# A minibinder against a TusA family sulfurtransferase: design review

## The starting interface

The target was a TusA family sulfurtransferase from Thermoprotei, and the binder was an 88-residue helical miniprotein. All structures and outcomes described here were computed, and none was measured in an experiment.

Target sequence: MDPQRIVTLDTRGQLCPKPFIELVKVFMKLGGSGVVRIYTDDETCVNVIPRHAEEVGFQVLSIERREGFIEIVVKMEGGL

Starting design: NLIMRYKLVLLLVAKRIVLSETPMSGEERRRFRRRAAEKRRRVRRVRGSPEEVLSIIEELIESAPGPPSEAVQELLDMIRELKRRARQ

Here is the predicted structure of the unmutated complex.
């Protein structure tokens, strides 16, 4: 996996857990490793995305509140 | 094949979404978790068949009580599309 590949995934307007499903789809497209920057405006996702990501073995790098949305950065290591 | 590499991750994702999105009694939740564990053991044994892996995951999703929520339906649509592509 090219370590420079950071994919932005905009899920604003969607309710959790749908943004997490989209994250998994992107992970599959990236070949199982990479970094995805996900945008959401659903406050539920602040807890839902990190919890599910950690449970399946992804690494949450940051969670930041922006103007009118939330940015979550998730690293997906290839493997198991 | 990515499906085979990540078969257990895909099953775990499906289990979590169904549990999160589907209203269940305590008994229904315990039964669903037991079924998920059985499906996990089956998926672990699958060799070289992405279609079989995806069919087992589909079975788990469809075993949830009641009509699927929008999120569960989206998940199911994703699994079915991956199955169609695996046959090509």
């Amino acid at each position: 996996m090219d370590p420079q590949r950071i994919v932005t995934l905009d899920t604003r307007g969607q309710l959790c857990p749908k943004p997490f499903i989209e994250l998994v789809k992107v992970f599959m497209k990236l070949g199982g490793s990479g970094v995805v920057r996900i945008y959401t405006d659903d406050e539920t996702c602040v807890n839902v995305i990190p919890r599910h990501a950690e449970e399946v073995g992804f690494q949450v790098l940051s969670i930041e509140r922006r103007e009118g949305f939330i940015e979550i950065v998730v690293k997906m290591e290839g493997g198991l | 094949n990515l499906i085979m590499r990540y078969k257990l991750v895909l099953l775990l994702v499906a289990k979590r979404i169904v549990l999160s999105e589907t209203p269940m009694s305590g008994e229904e939740r315990r039964r669903f978790r037991r079924r998920a564990a059985e499906k996990r053991r089956r998926v672990r044994r699958v060799r070289g068949s992405p279609e079989e892996v995806l069919s087992i995951i589909e079975e788990l999703i469809e075993s949830a009580p009641g009509p699927p929520s929008e999120a569960v339906q989206e998940l199911l649509d994703m699994i079915r599309e991956l199955k169609r592509r695996a046959r090509q």

Binder helix 1 supplied most of the interface. At one end, its L2 and Y6 met the target loop at G31 and G32. In the middle, binder V9, L10, L12 and V13 covered a hydrophobic surface formed by target F20, V24, M28 and V56, and binder R16 made a salt bridge with target E55. Further along, binder I17 and E21 reached target P17. From helix 4, binder A71, E74 and M78 lay against target P17, K18 and K25, respectively.

## Helix 1 and the glycine loop

The first mutant, R5P with L12P, was predicted to be damaging. Binder R5 had only grazed target G31 and G79, while L12 had rested on target V56. The mutant could not be placed reliably. Proline lacks a backbone amide hydrogen, so two of them probably disrupted helix 1.

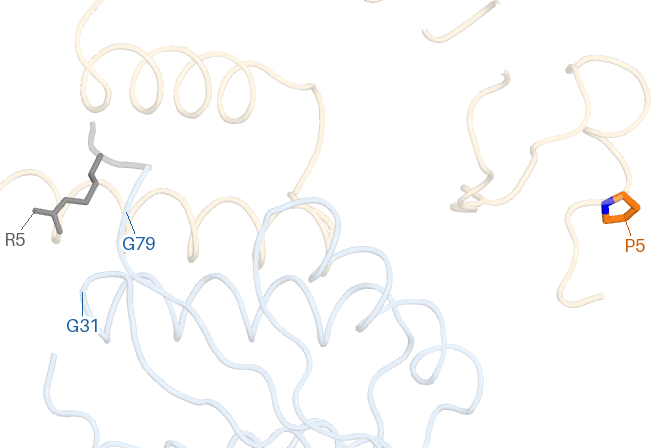
R5P near target G31 and G79, with the mutant laid onto the earlier pose, the old side chain gray, the new one orange and target residues blue. Here and below, any dashes link polar atoms that lie close in one sampled model; the text counts only contacts that most of the models share.

Pairing Y6F with E21N was also predicted to be damaging. Binder Y6 had contacted target F27 and hydrogen-bonded to the backbone of target G32, and binder E21 had touched target P17. The edits removed a hydroxyl and a charge, but no dependable pose emerged to show which mattered.

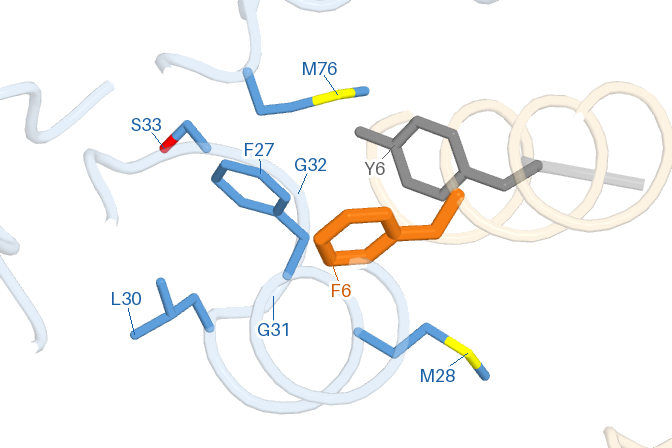
Y6F beside target F27, M28, G31 and G32.

L2V with M78F was predicted to be strongly advantageous, and this mutant became the working design. Binder V2 kept the contact with target G31 and added M28. On helix 4, F78 stayed against target K25 and also reached M28, while binder E74 gained a salt bridge to target K25. Enclosing the target methionine from both helices plausibly outweighed a few lost helix 1 contacts, though neither edit was tested alone.

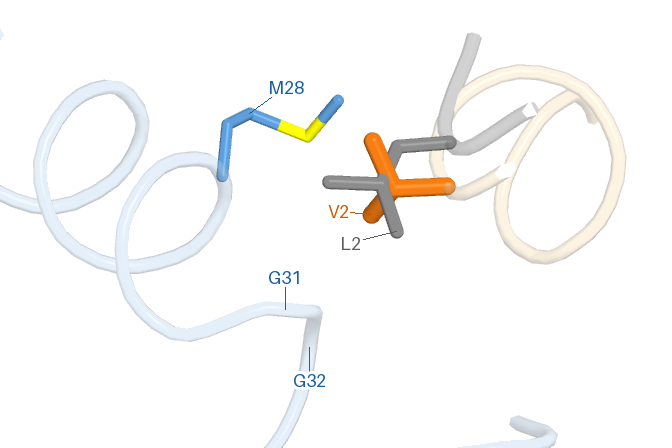
L2V beside target M28, G31 and G32.

## The proline loop and the helical face

The combination of R5V and A71D was predicted to be severely damaging. Binder V5 lost the arginine's faint contact with target G31. On helix 4, A71 had sat against target P17, whereas D71 only brushed target K18, and the pose shifted. A carboxylate may be a poor replacement for a methyl group beside a nonpolar proline ring.

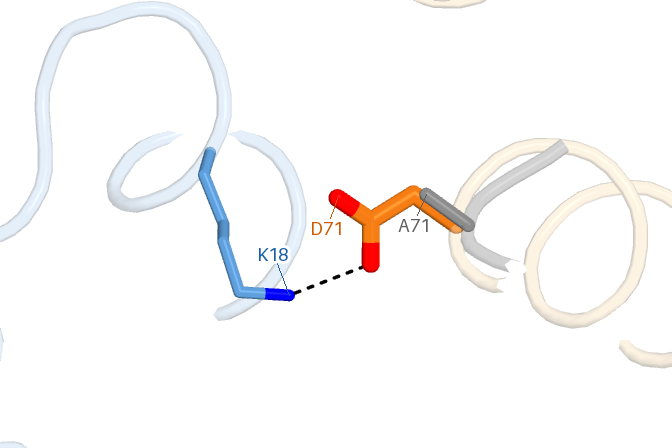
A71D near target K18, with the old binder laid onto the new pose.

Y6H with I17Y came out as strongly damaging in the prediction. Binder H6 barely reached target G32, losing the backbone hydrogen bond and the packing against target F27 and G78. Binder Y17 lay on target I21, where the isoleucine had met F20. The larger ring may have fitted that surface poorly.

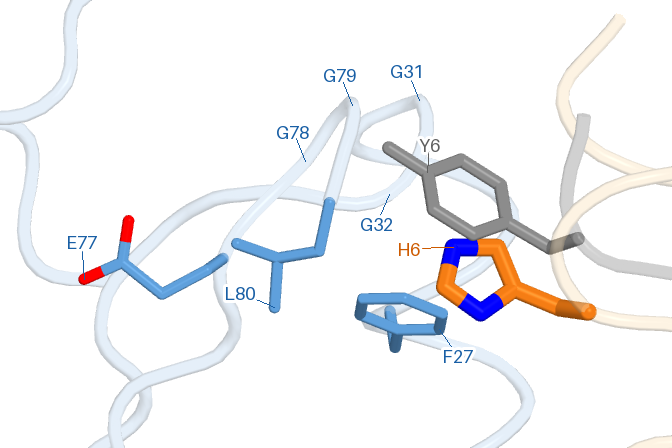
Y6H among target F27, G31, G32 and G78.

For L12Y with R16H, the predicted effect was highly damaging. Binder Y12 kept target V56 and spread onto E55, while H16 replaced the salt bridge to target E55 with a hydrogen bond. Binder I17 also lost target F20. Rings on neighbouring turns may have changed how helix 1 was seated.

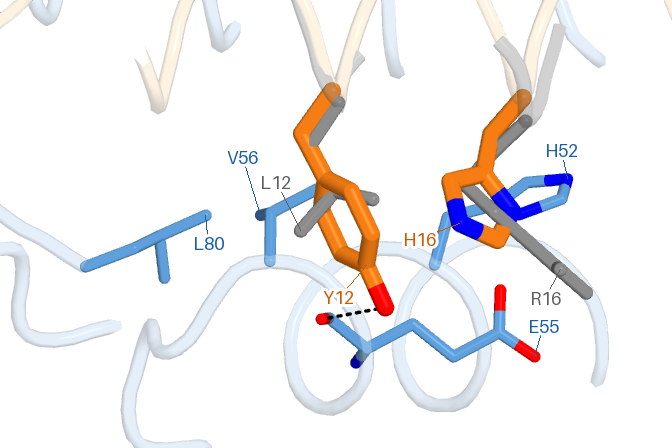
L12Y and R16H facing target H52, E55 and V56.

V13F together with F78E was predicted to be severely damaging. Binder V13 had nestled against target V24 and V56, and F78 against target K25 and M28. The mutant had no reliable placement. Crowding at the centre of helix 1 and a charge beside the target methionine were both plausible causes.

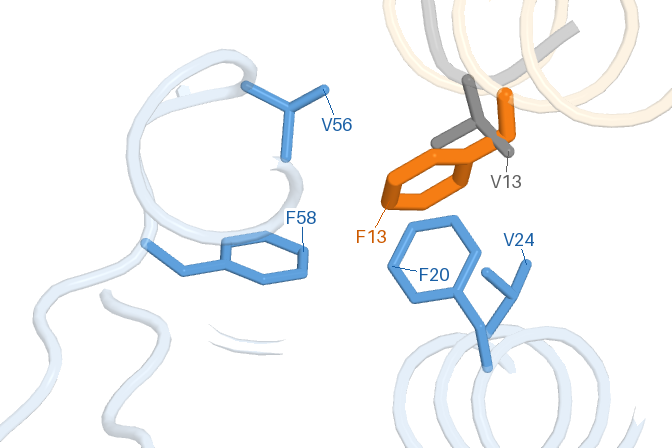
V13F among target F20, V24, V56 and F58.

The mutant carrying L12F and A71L was predicted to be strongly damaging. Binder F12 added target E55 to its contact with V56, and L71 extended from target P17 onto K18 and I21. Meanwhile, binder V9 and V13 changed partners and R16 lost its salt bridge. The extra bulk seemed to win local contacts at the expense of the overall fit.

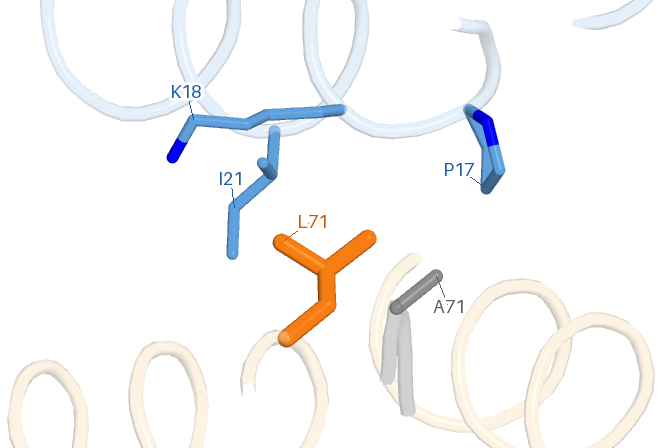
A71L beside target P17, K18 and I21.

R16Y with E74W was predicted to be very damaging. Binder R16 had paired with target E55, and E74 on helix 4 had lain against target K18 and paired with K25. No trustworthy pose was obtained, but large aromatics probably suited these charged margins poorly.

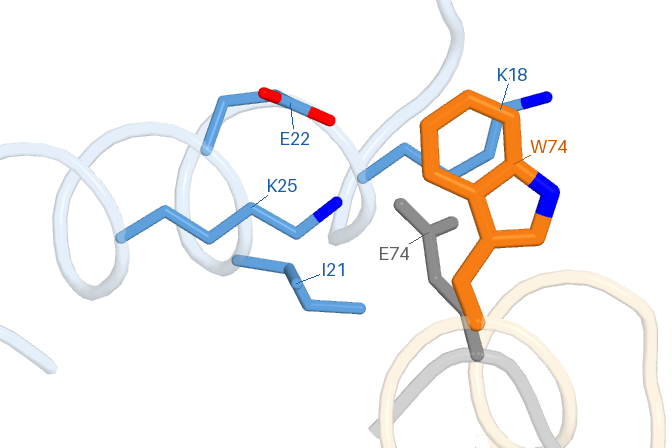
E74W among target K18, I21, E22 and K25.

## The hydrophobic patch and its flanking lysines

The prediction for L10M with E21V was that it would be damaging. Both helix 1 positions kept their partners, M10 on target M28 and V21 on target P17, and binder I17 gained target I21. These contacts did not explain the decline.

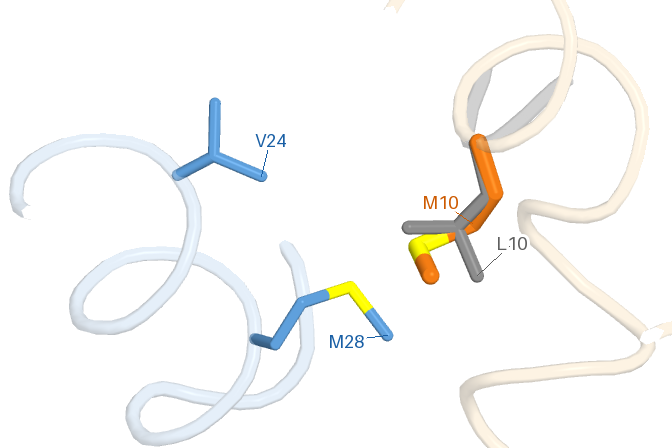
L10M beside target V24 and M28.

Combining I17Y with E21V was predicted to be strongly damaging. Binder V21 still met target P17, but Y17 left target F20 for P17 and I21. On helix 4, E74 lost its salt bridge to target K25 and F78 lost target M28. Both mutants containing I17Y fared very poorly, suggesting that tyrosine was too large here, although it was never tested alone.

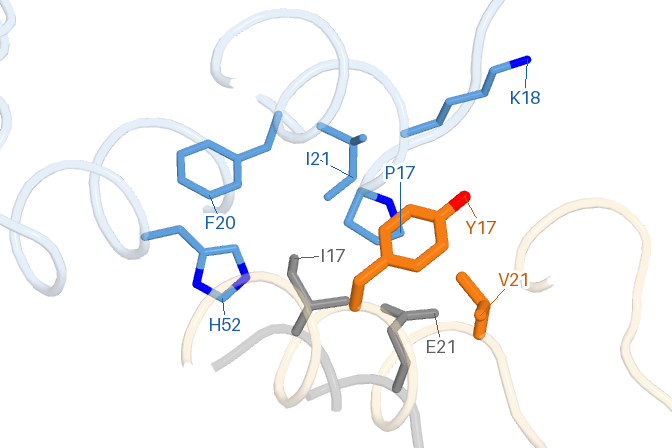
I17Y and E21V near target P17, F20 and I21.

L12V with E74D was predicted to be tolerated, with essentially no change, and was not carried forward. Binder V12 still touched target V56. The shorter D74 gave up packing against target K18 but kept the salt bridge to K25, and remained near the like-charged target E22. Charge may have mattered more than length at this position.

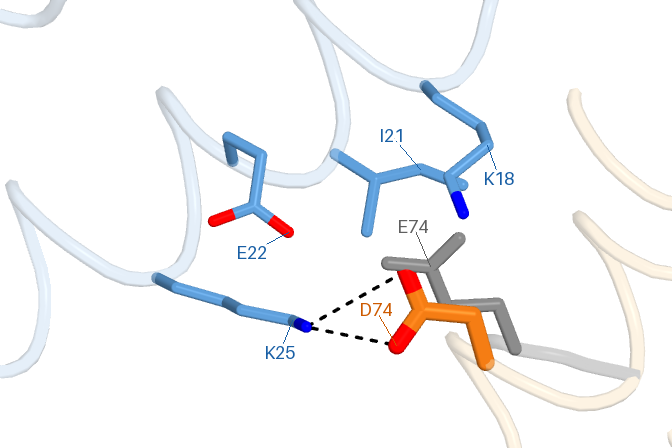
E74D among target K18, I21, E22 and K25.

## The acidic rim and the glycine loop

V2Y with R16Y was predicted to be highly damaging. Binder Y2 held target M28 but lost G31, and Y16 traded the salt bridge with target E55 for a glancing contact with H52. Binder V9, V13 and I17 each lost a hydrophobic partner, suggesting that the rings disturbed packing along helix 1.

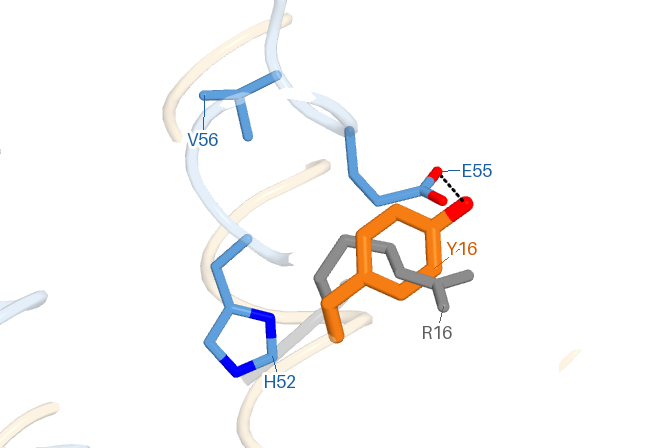
R16Y facing target H52, E55 and V56.

Together, Y6R and L10M were predicted to be damaging. Binder R6 lay against target M28 and G32 without the tyrosine's backbone hydrogen bond, and M10 touched target V24 as well as M28. Binder V2 lost both target M28 and G31, so the longer side chains may have displaced the start of the helix.

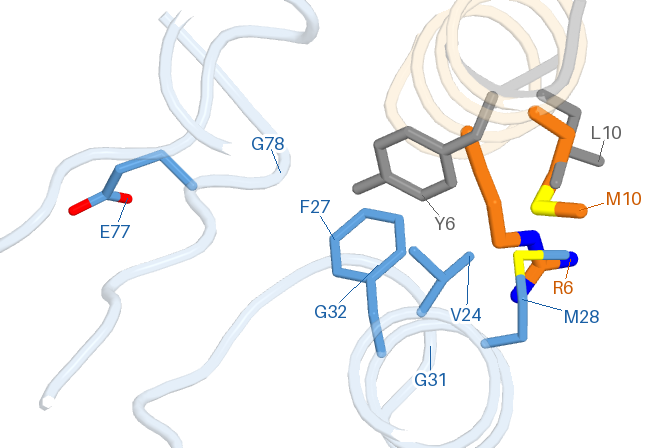
Y6R and L10M near target V24, F27, M28 and G32.

L12R with R16A was predicted to be advantageous, and both edits entered the working design. Binder R12 preserved the packing against target V56 and added a hydrogen bond to its backbone, a combination suited to arginine's long stem and polar tip. Binder A16 only skimmed target H52 and E55. The salt bridge was thus dispensable in this pairing, and its loss alone probably did not explain the earlier results at position 16.

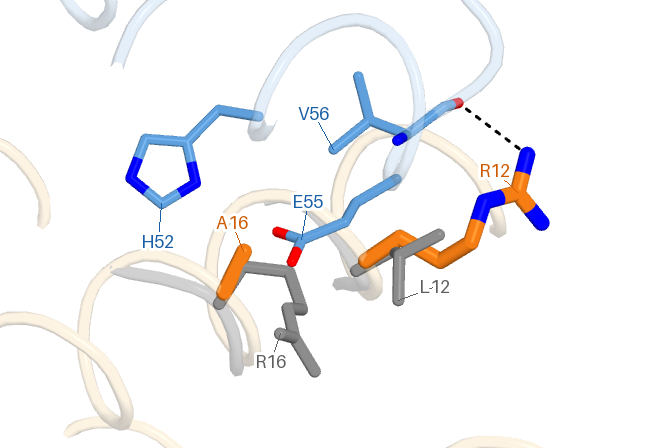
L12R and R16A facing target H52, E55 and V56.

The mutant with Y6N and A36L was predicted to be advantageous and became the working design. Binder Y6 had by then hydrogen-bonded to the backbones of target G32 and G79, whereas N6 made only light contact with those loops. Binder position 36, on helix 2, had no steady target contact before or after. Elsewhere, binder R5 gained a hydrogen bond to the backbone of target G31, and A16 settled against target H52. A smaller residue 6 may have let helix 1 reseat, or L36 may have stabilized the fold; the two effects could not be separated.

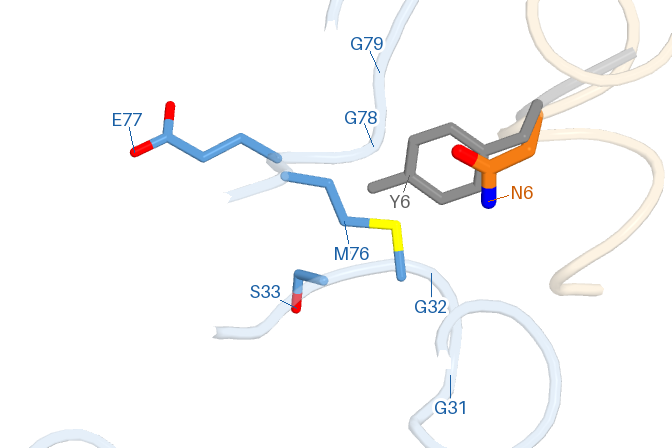
Y6N among target G31, G32, G78 and G79.

## The whole interface

The best design overall carried L2V, Y6N, L12R, R16A, A36L and M78F. It was predicted to be far better than the start, with a confidently modelled interface.

Final design: NVIMRNKLVLLRVAKAIVLSETPMSGEERRRFRRRLAEKRRRVRRVRGSPEEVLSIIEELIESAPGPPSEAVQELLDFIRELKRRARQ

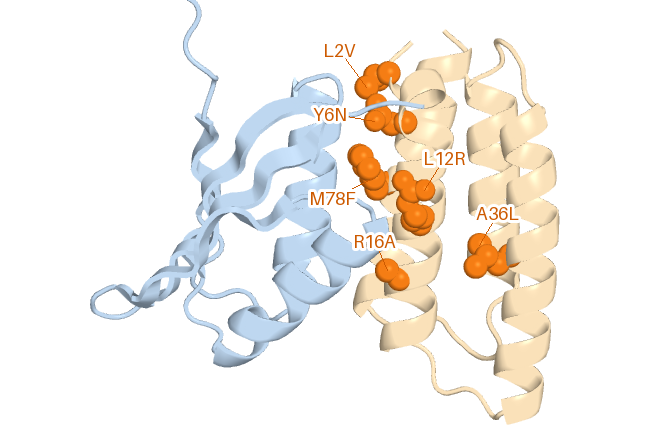
The final complex, with the target pale blue, the binder pale orange and side chains that differ from the start as orange spheres.

The predictions favored compact hydrophobic residues along binder helix 1: V2 and L10 on target M28, V9 on target F58, V13 on target V24 and V56, and I17 on target P17 and F20. On helix 4, they favored a small A71 against target P17, an acid at 74 near target K18 and K25, and F78 against target K25 and M28. At the margins, binder R5 and R12 hydrogen-bonded to the target backbone, alongside smaller residues at 6 and 16. Binder E21 stayed on target P17, and every mutant that replaced it fared worse.

Because edits came in pairs, these preferences remain inferences. The predictions disfavored mutants with prolines in helix 1, rings at binder positions 12, 13, 16 or 17, bulk or charge at 71, tryptophan at 74, or an acid at 78. Larger side chains often gained local contacts, but the predictions favored keeping both helices seated on the target's hydrophobic surface.